# Reading a nanobody interface on a bacterial TfoX-domain protein

The starting design is a 115-residue nanobody (VHH) that lies across the helices and an adjoining loop of its target, a bacterial TfoX N-terminal domain-containing protein.

Target sequence: MARDAGLEAMVNDALRGQPGLITKAMFGGWVWMQHGNLLCGAKTDSLLVRLGKDNVAWALELPGVTAMMSGTRPMRGWVRASAEAYGGGATFDPLIAGALAFVATLPRK

Starting nanobody: QVQLQESGGGLVQAGGSLRLSCAVSGISASGVIGYWYRQAPGKQRELVAIITQNGLTAYADSAKGRFTISRDNTKNTVYLQMDNLKPEDTAVYYCNALRNGRNYWGQGTQVTVSS

Predicted starting complex, target first:
């Protein structure tokens, strides 16, 4: 388990007041789901963000943001932000907003 | 001290329009991610619209094509233009802002759409 308590606290603060949140262990770390859909995750030095396949390009231009990988294969619609990236509000804030916007388009489960 | 203050709610007939305003103080609106949420009686609060720092927008399916989120940095204000309103849009609308990982909420403004 590669939990990151500091990053988890940042994400919890950013999601305060959001409806339908649950959390659980996943991806070797901790994940947030909204209305049954994966929203984002946190593990050591890694913020994992679900933006949707049509909305990753802007994020991938940001320093410290890369495609989220499952082995050697990219997970479509997901990005990984390093501590260098998520430590700054100019990157962290829009990543969280992008995840919320994408999950809002999905059917509730 | 950061404050968000909604205004522009009220009673409107179906098919009508309202423009909600969220005045932001204590921080610059140009540096915030702006959100509008709504909560109908007996229901969970739901996201309506998002505007990012760079001006990108996203909408819930229920709002697409009828609502427009915008920001005026000179007035430090986030707006929600609501057109072609329907009775199911009746709710308390909340403005919410994210800045530097901190989350700020307004008090809400009531929107009531009569048939």
């Amino acid at each position: 388990m590669a939990r990151d308590a500091g990053l988890e606290a940042m994400v919890n603060d950013a999601l305060r007041g959001q409806p339908g949140l649950i959390t659980k262990a996943m991806f070797g770390g901790w994940v947030w789901m909204q209305h049954g859909n994966l929203l984002c995750g946190a593990k050591t030095d890694s913020l994992l963000v679900r933006l949707g396949k049509d909305n990753v390009a802007w994020a991938l231009e940001l320093p410290g943001v890369t495609a989220m990988m499952s082995g050697t294969r990219p997970m479509r619609g997901w990005v990984r932000a390093s501590a260098e990236a998520y430590g700054g509000g100019a990157t962290f804030d829009p990543l969280i907003a992008g995840a919320l916007a994408f999950v809002a388009t999905l059917p509730r489960k | 001290q950061v404050q968000l203050q909604e205004s522009g709610g009220g009673l409107v007939q179906a098919g009508g329009s309202l423009r909600l305003s969220c005045a932001v103080s204590g921080i610059s609106a140009s540096g915030v991610i702006g959100y509008w949420y709504r909560q109908a009686p007996g229901k969970q609060r739901e996201l309506v619209a998002i505007i990012t720092q760079n001006g990108l927008t996203a909408y819930a399916d229920s709002a697409k094509g009828r609502f427009t989120i915008s920001r005026d940095n000179t007035k430090n204000t986030v707006y929600l233009q609501m057109d072609n309103l329907k009775p199911e849009d009746t709710a308390v609308y909340y403005c919410n802002a994210l800045r530097n990982g901190r989350n700020y909420w307004g008090q809400g403004t009531q929107v009531t759409v009569s048939s």

Numbering is sequential along each chain, with no antibody scheme. The binder's I33 and Y35 (CDR1) and I50 and A58 (CDR2) cover a helical stretch of the target from D93 to A101. CDR3 spans the target's D93 and A14, while the binder's framework residues Y37 and W105 meet the target's R16–Q18 loop.

All structures and binding effects here are model predictions, and experiments might show something different. Each step tests script-chosen substitutions on the incumbent, the best design so far.

## Step 1: N100K/N103K

This pair of CDR3 substitutions is predicted to diminish binding. In the incumbent, N100 makes a backbone hydrogen bond with the target's D93, and N103 hydrogen bonds to the target backbone at A14 and R16. The variant cannot be placed reliably, so its new contacts are unknown. A long, positive lysine may be a poor substitute for a short amide beside the target's R16.

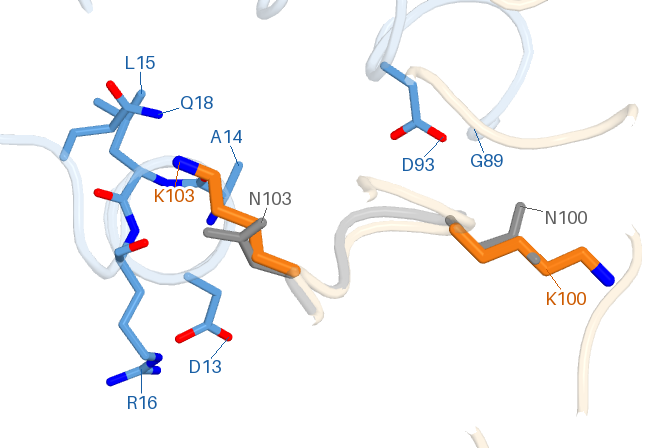
N103K and N100K overlaid on the earlier pose near target A14, R16 and D93, with old side chains gray, new ones orange and target residues blue. The close-ups each come from a single predicted structure, whose polar contacts are dashed; a bond that most other predictions lack is treated as absent in the text.

## Step 2: Y35I/R99N/N100M/N103F

The variant scores below the incumbent. Y35 normally rests against the target's A97 and L100, while R99 only grazes D93. Isoleucine shortens the reach at position 35, and phenylalanine cannot make the side-chain hydrogen bonds of N103. Either could matter, but no dependable pose emerges to tell us.

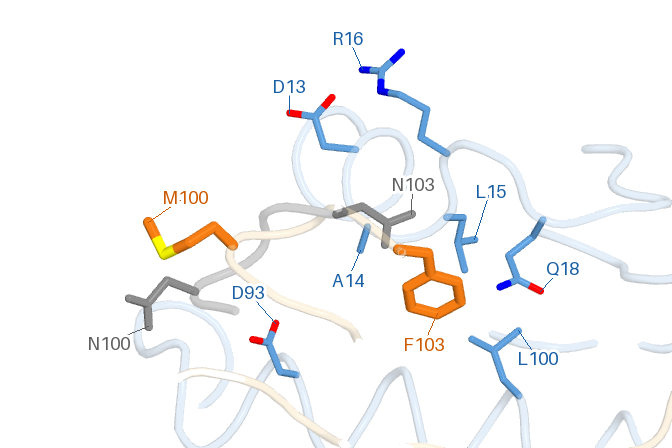
N103F and N100M, shown with target residues including A14, R16 and D93.

## Step 3: I33V/I50Y/A58Q/L98H

Together, these substitutions are predicted to diminish binding. All alter nonpolar contacts: I33 with the target's D93, P94 and A97, I50 with A97, L100 and A101, A58 with A101, and L98 with A14, D93 and I96. The new arrangement is uncertain, though adding polar groups over this largely hydrophobic surface is a plausible cost.

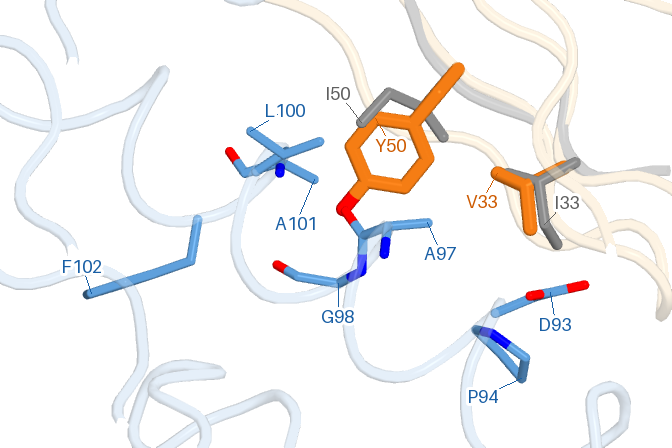
I50Y and I33V superimposed on the earlier pose, beside target P94, A97, L100 and A101.

## Step 4: L98R/G101V

Predicted binding drops with this pair, and the docking is again unresolved. Arginine brings a charge to the spot where leucine sits between the target's A14 and I96. Valine branches right beside the backbone, which may hinder the conformation that lets G101 hydrogen bond to the target's D93.

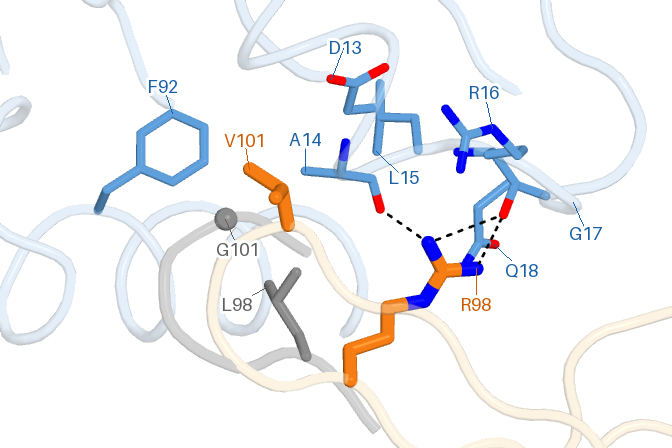
L98R and G101V with target D13 through Q18 and F92.

## Step 5: Y35P/L98Q/G101R/N103Y

This combination also scores below the incumbent. It replaces the aromatic ring facing the target's A97 and L100, the leucine beside I96, the glycine bonded to D93 and the asparagine bonded to A14 and R16. Proline may also disturb the binder's own β-strand. Without a trustworthy pose, no individual substitution can be blamed.

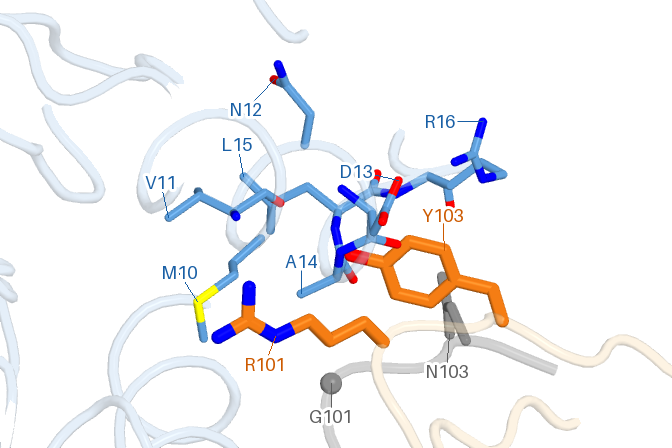
G101R and N103Y mapped onto the earlier pose, alongside target M10 through R16.

## Step 6: Y35D/I50L/A58G/N100G

The set is predicted to diminish binding. The original Y35, I50 and A58 collectively cover the target's A97, L100 and A101. Aspartate would put a charge against that nonpolar face, leucine changes the shape at 50, and glycines remove the side chains at 58 and 100. These are only candidate explanations, since the variant finds no settled position.

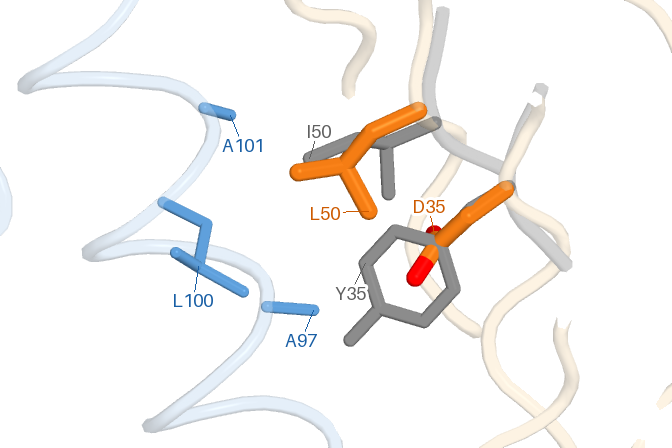
I50L and Y35D with target A97, L100 and A101.

## Step 7: Y35W/N103T

With these two changes, the design scores below the incumbent. Tryptophan puts a larger ring where tyrosine meets the target's A97 and L100, and threonine shortens the polar side chain facing A14 and R16. Both keep the general chemistry of the original, and the modelled complex is too uncertain to explain the loss.

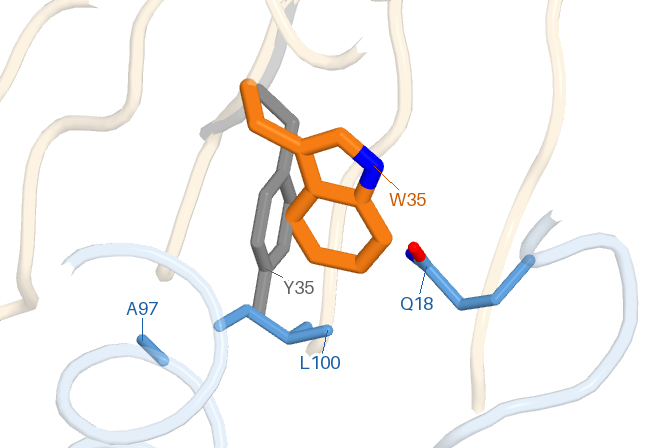
Y35W placed on the earlier pose, near target Q18, A97 and L100.

## Step 8: L98P/N100D

This CDR3 pair is predicted to diminish binding. Proline removes leucine's reach toward the target's A14 and I96 and constrains the loop, while aspartate puts a negative charge near the target's D93. Neither effect can be confirmed, because the binder's placement is unreliable. The starting design remains the incumbent.

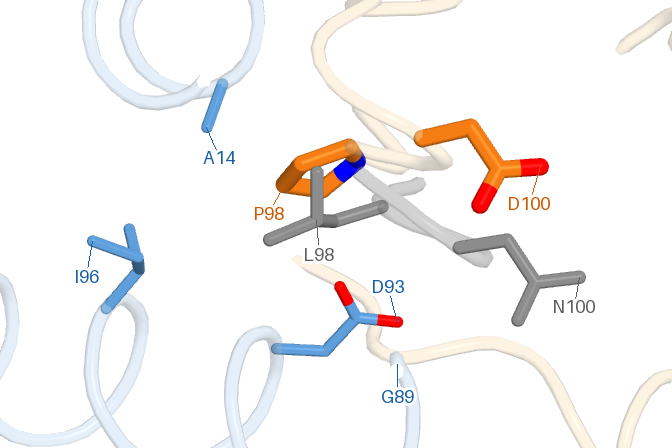
L98P and N100D overlaid on the earlier pose, with target A14, G89, D93 and I96.

## Step 9: A58F/N103T

The variant scores far above the incumbent and replaces it. F58 keeps alanine's contact with the target's A101 but offers a broader nonpolar surface. T103 trades asparagine's bonding pattern for a close fit against the target's A14 and R16 and a backbone hydrogen bond with R16. The binder's G101 also gains a backbone-to-backbone bond with A14.

A closer fit of CDR3 to the target's main chain may be part of the gain, though the two substitutions cannot be separated. Since N103T also appears in step 7, its partner evidently matters.

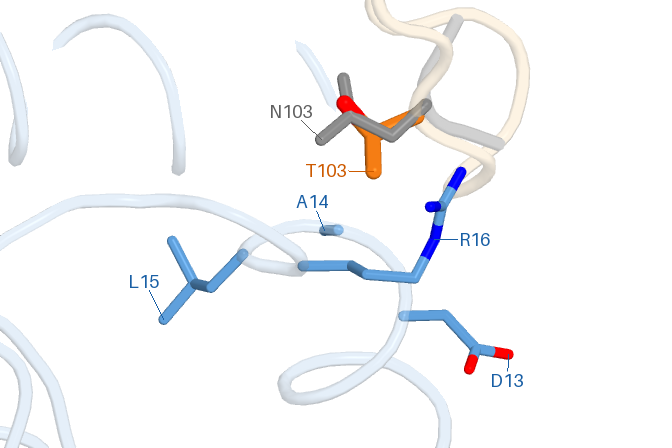
N103T beside target D13, A14, L15 and R16.

## Step 10: Q53L/L98I/N100Y/G101Y

These substitutions are predicted to diminish binding sharply, leaving no credible pose. Q53 has only glancing contact with the target's G89, A90 and P94, but the other positions form the core of the CDR3 contact. Adjacent tyrosines may be hard to fit while keeping the backbone bonds to the target's D93 and A14, and isoleucine may not reproduce leucine's fit against I96.

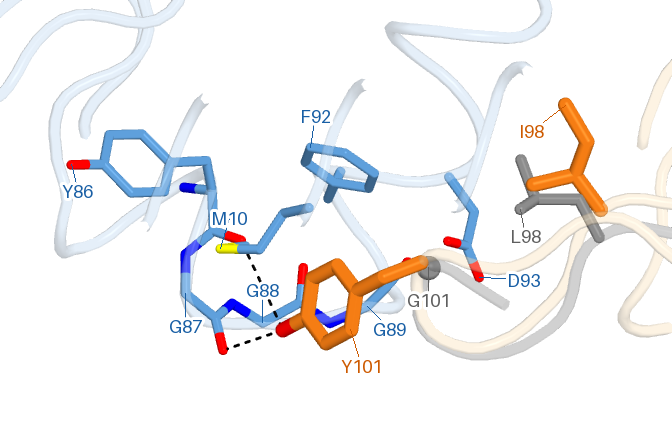
G101Y and L98I with target residues including M10, Y86, F92 and D93.

## Step 11: N100D/G101R

This pair scores about level with the incumbent and is not kept. R101 reaches new ground, lying against the target's M10 and F92 and hydrogen bonding to the backbone of Y86 and G87. Arginine suits such a site, with a nonpolar stem and a tip that donates hydrogen bonds.

Both positions keep their backbone bonds with the target's D93. However, the bond from position 101 to A14 disappears, and D100 sits near the like charge of D93. The gains and costs may simply cancel.

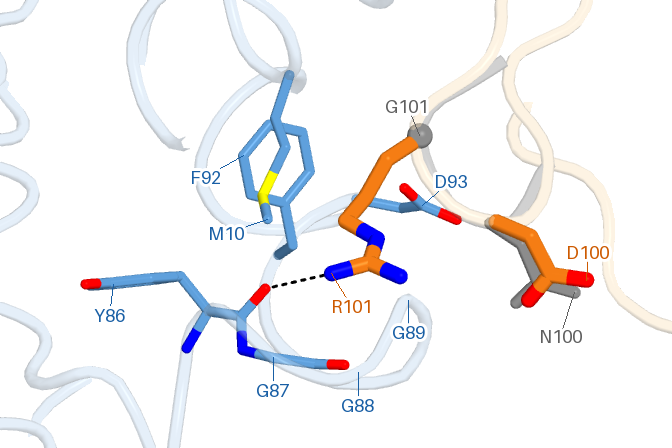
G101R and N100D near target M10, Y86, G87, F92 and D93.

## Step 12: Y35G/R99V/N100D/G101R

This set is predicted to boost binding greatly and becomes the incumbent. R101 hydrogen bonds to the backbone of the target's Y86 and G87 and leans on G88 and F92, this time keeping the backbone bond to A14 as well as D93. D100 holds its bond to D93 and adds one to the backbone of G89. The binder's T103 loses its packing against A14 but pairs backbone to backbone with D13, while its R102 comes near the target's similarly charged R16.

The only difference from step 11 is Y35G/R99V, so that pair makes the difference in this background. Yet G35 gives up tyrosine's contact with the target's L100, and V99, like the arginine before it, merely brushes D93. The effect is probably indirect, perhaps letting CDR3 settle differently.

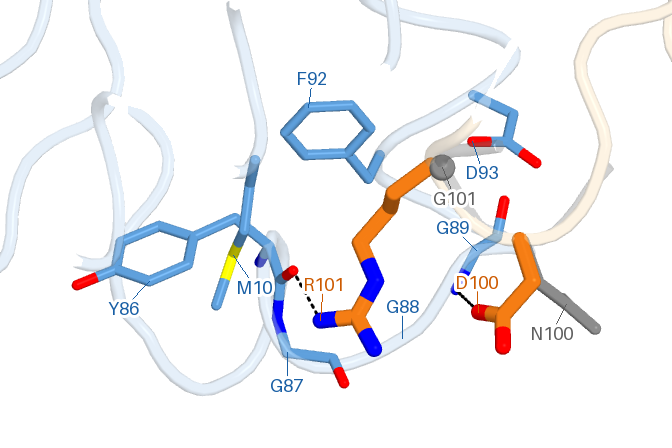
G101R and N100D with target Y86 through G89, F92 and D93.

## Step 13: L98D/R102H

The variant scores far below the incumbent and has no well-defined position on the target. R102 lies against the target's D13 and close to R16, so histidine might ease repulsion but weaken the attraction to D13. Aspartate at 98 is the more obvious suspect, putting a negative charge beside the target's D93 and the nonpolar A14 and I96.

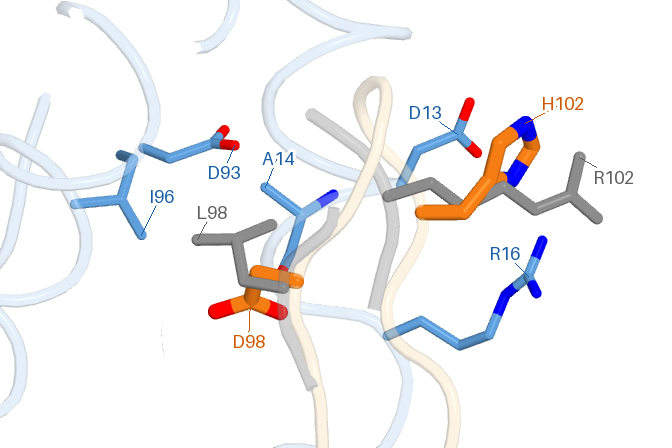
L98D and R102H superimposed on the earlier pose, among target D13, A14, R16, D93 and I96.

## Step 14: G31R/V32I/F58A/T103G

Predicted binding is essentially unchanged, so the incumbent stays. Positions 31 and 32 have no stable contact with the target before or after. A58 only skims the target's A101, and G103 loses threonine's bond to A14 but keeps the backbone pairing with D13.

Elsewhere, the binder's E46 gains a salt bridge with the target's R108, R101 settles against G87, and D100 loses its bond to G89. F58 and T103 therefore look dispensable in this combination, although other changes may be compensating.

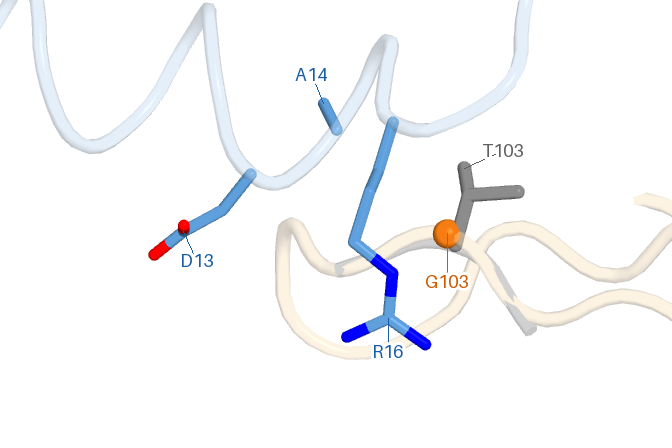
T103G next to target D13, A14 and R16.

## Step 15: I33M/L98A/D100P/R101K

A large drop in binding is predicted for this set, whose pose is unresolved. Methionine reshapes the contact with the target's P94 and A97, and alanine removes most of the side chain facing I96. Proline has no backbone NH to offer D93, and lysine keeps arginine's charge without the broad tip that bonds to Y86 and G87. Any of these could contribute.

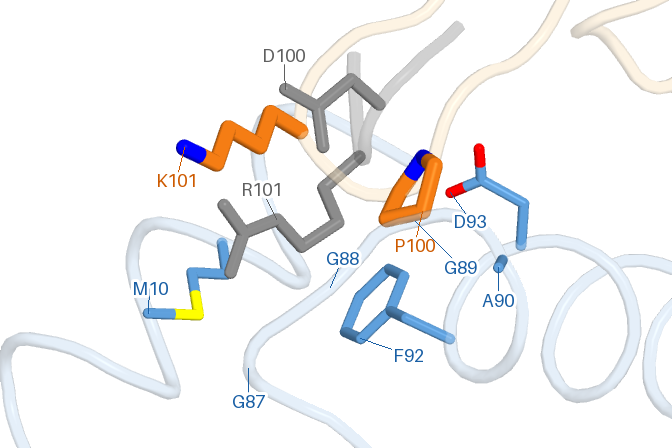
R101K and D100P mapped onto the earlier pose, near target M10, G87, G89, F92 and D93.

## Step 16: G31R/N54D

This pair scores above the incumbent and is carried forward. Neither position makes lasting contact with the target before or after, and D100 loses its hydrogen bond to the backbone of the target's G89. The contacts do not explain the improvement.

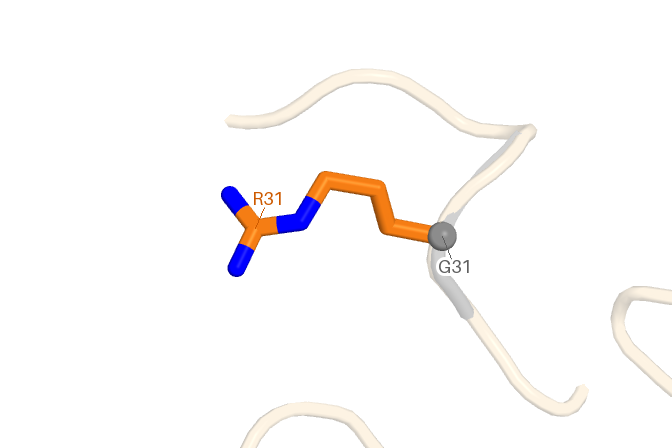
G31R, with no target residue close enough to be drawn.

## The resulting design

The best design overall comes from step 16 and carries G31R/Y35G/N54D/A58F/R99V/N100D/G101R/N103T. It scores far above the start, and its interface is predicted with confidence.

Final nanobody: QVQLQESGGGLVQAGGSLRLSCAVSGISASRVIGGWYRQAPGKQRELVAIITQDGLTFYADSAKGRFTISRDNTKNTVYLQMDNLKPEDTAVYYCNALVDRRTYWGQGTQVTVSS

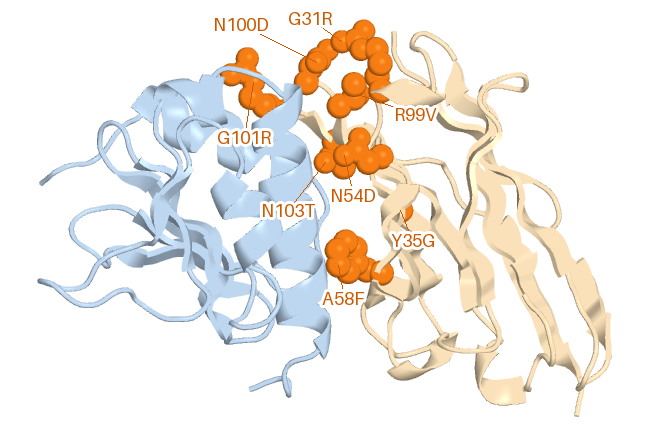
The whole final complex, with the target pale blue, the binder pale orange and side chains that differ from the start as orange spheres.

## What the predictions favor against this target

On the target's helical face, the predictions favor nonpolar side chains: the binder's I33 against P94 and A97, I50 and F58 against A101, and L98 between A14 and I96. Every variant that replaces L98 scores lower, even with isoleucine, although none changes it alone. At the edge, the framework's Y37 and W105 hydrogen bond to the target's Q18 and R16, and R45 rests on P19.

CDR3 relies heavily on main-chain hydrogen bonds, from binder positions 100 and 101 to the target's D93 and from 101 and 103 to the D13–R16 stretch. A small residue such as threonine suits 103, and R102 lies along the target's D13 and R16. Arginine at 101 reaches the target's M10, F92 and the Y86–G87 backbone, but the N100D/G101R pair pays off only when joined by Y35G/R99V.

The predictions argue against charged or polar residues at 98, bulky ones at 103 and proline in the CDR3 contact segment, with the caveat that each is tested only alongside other substitutions.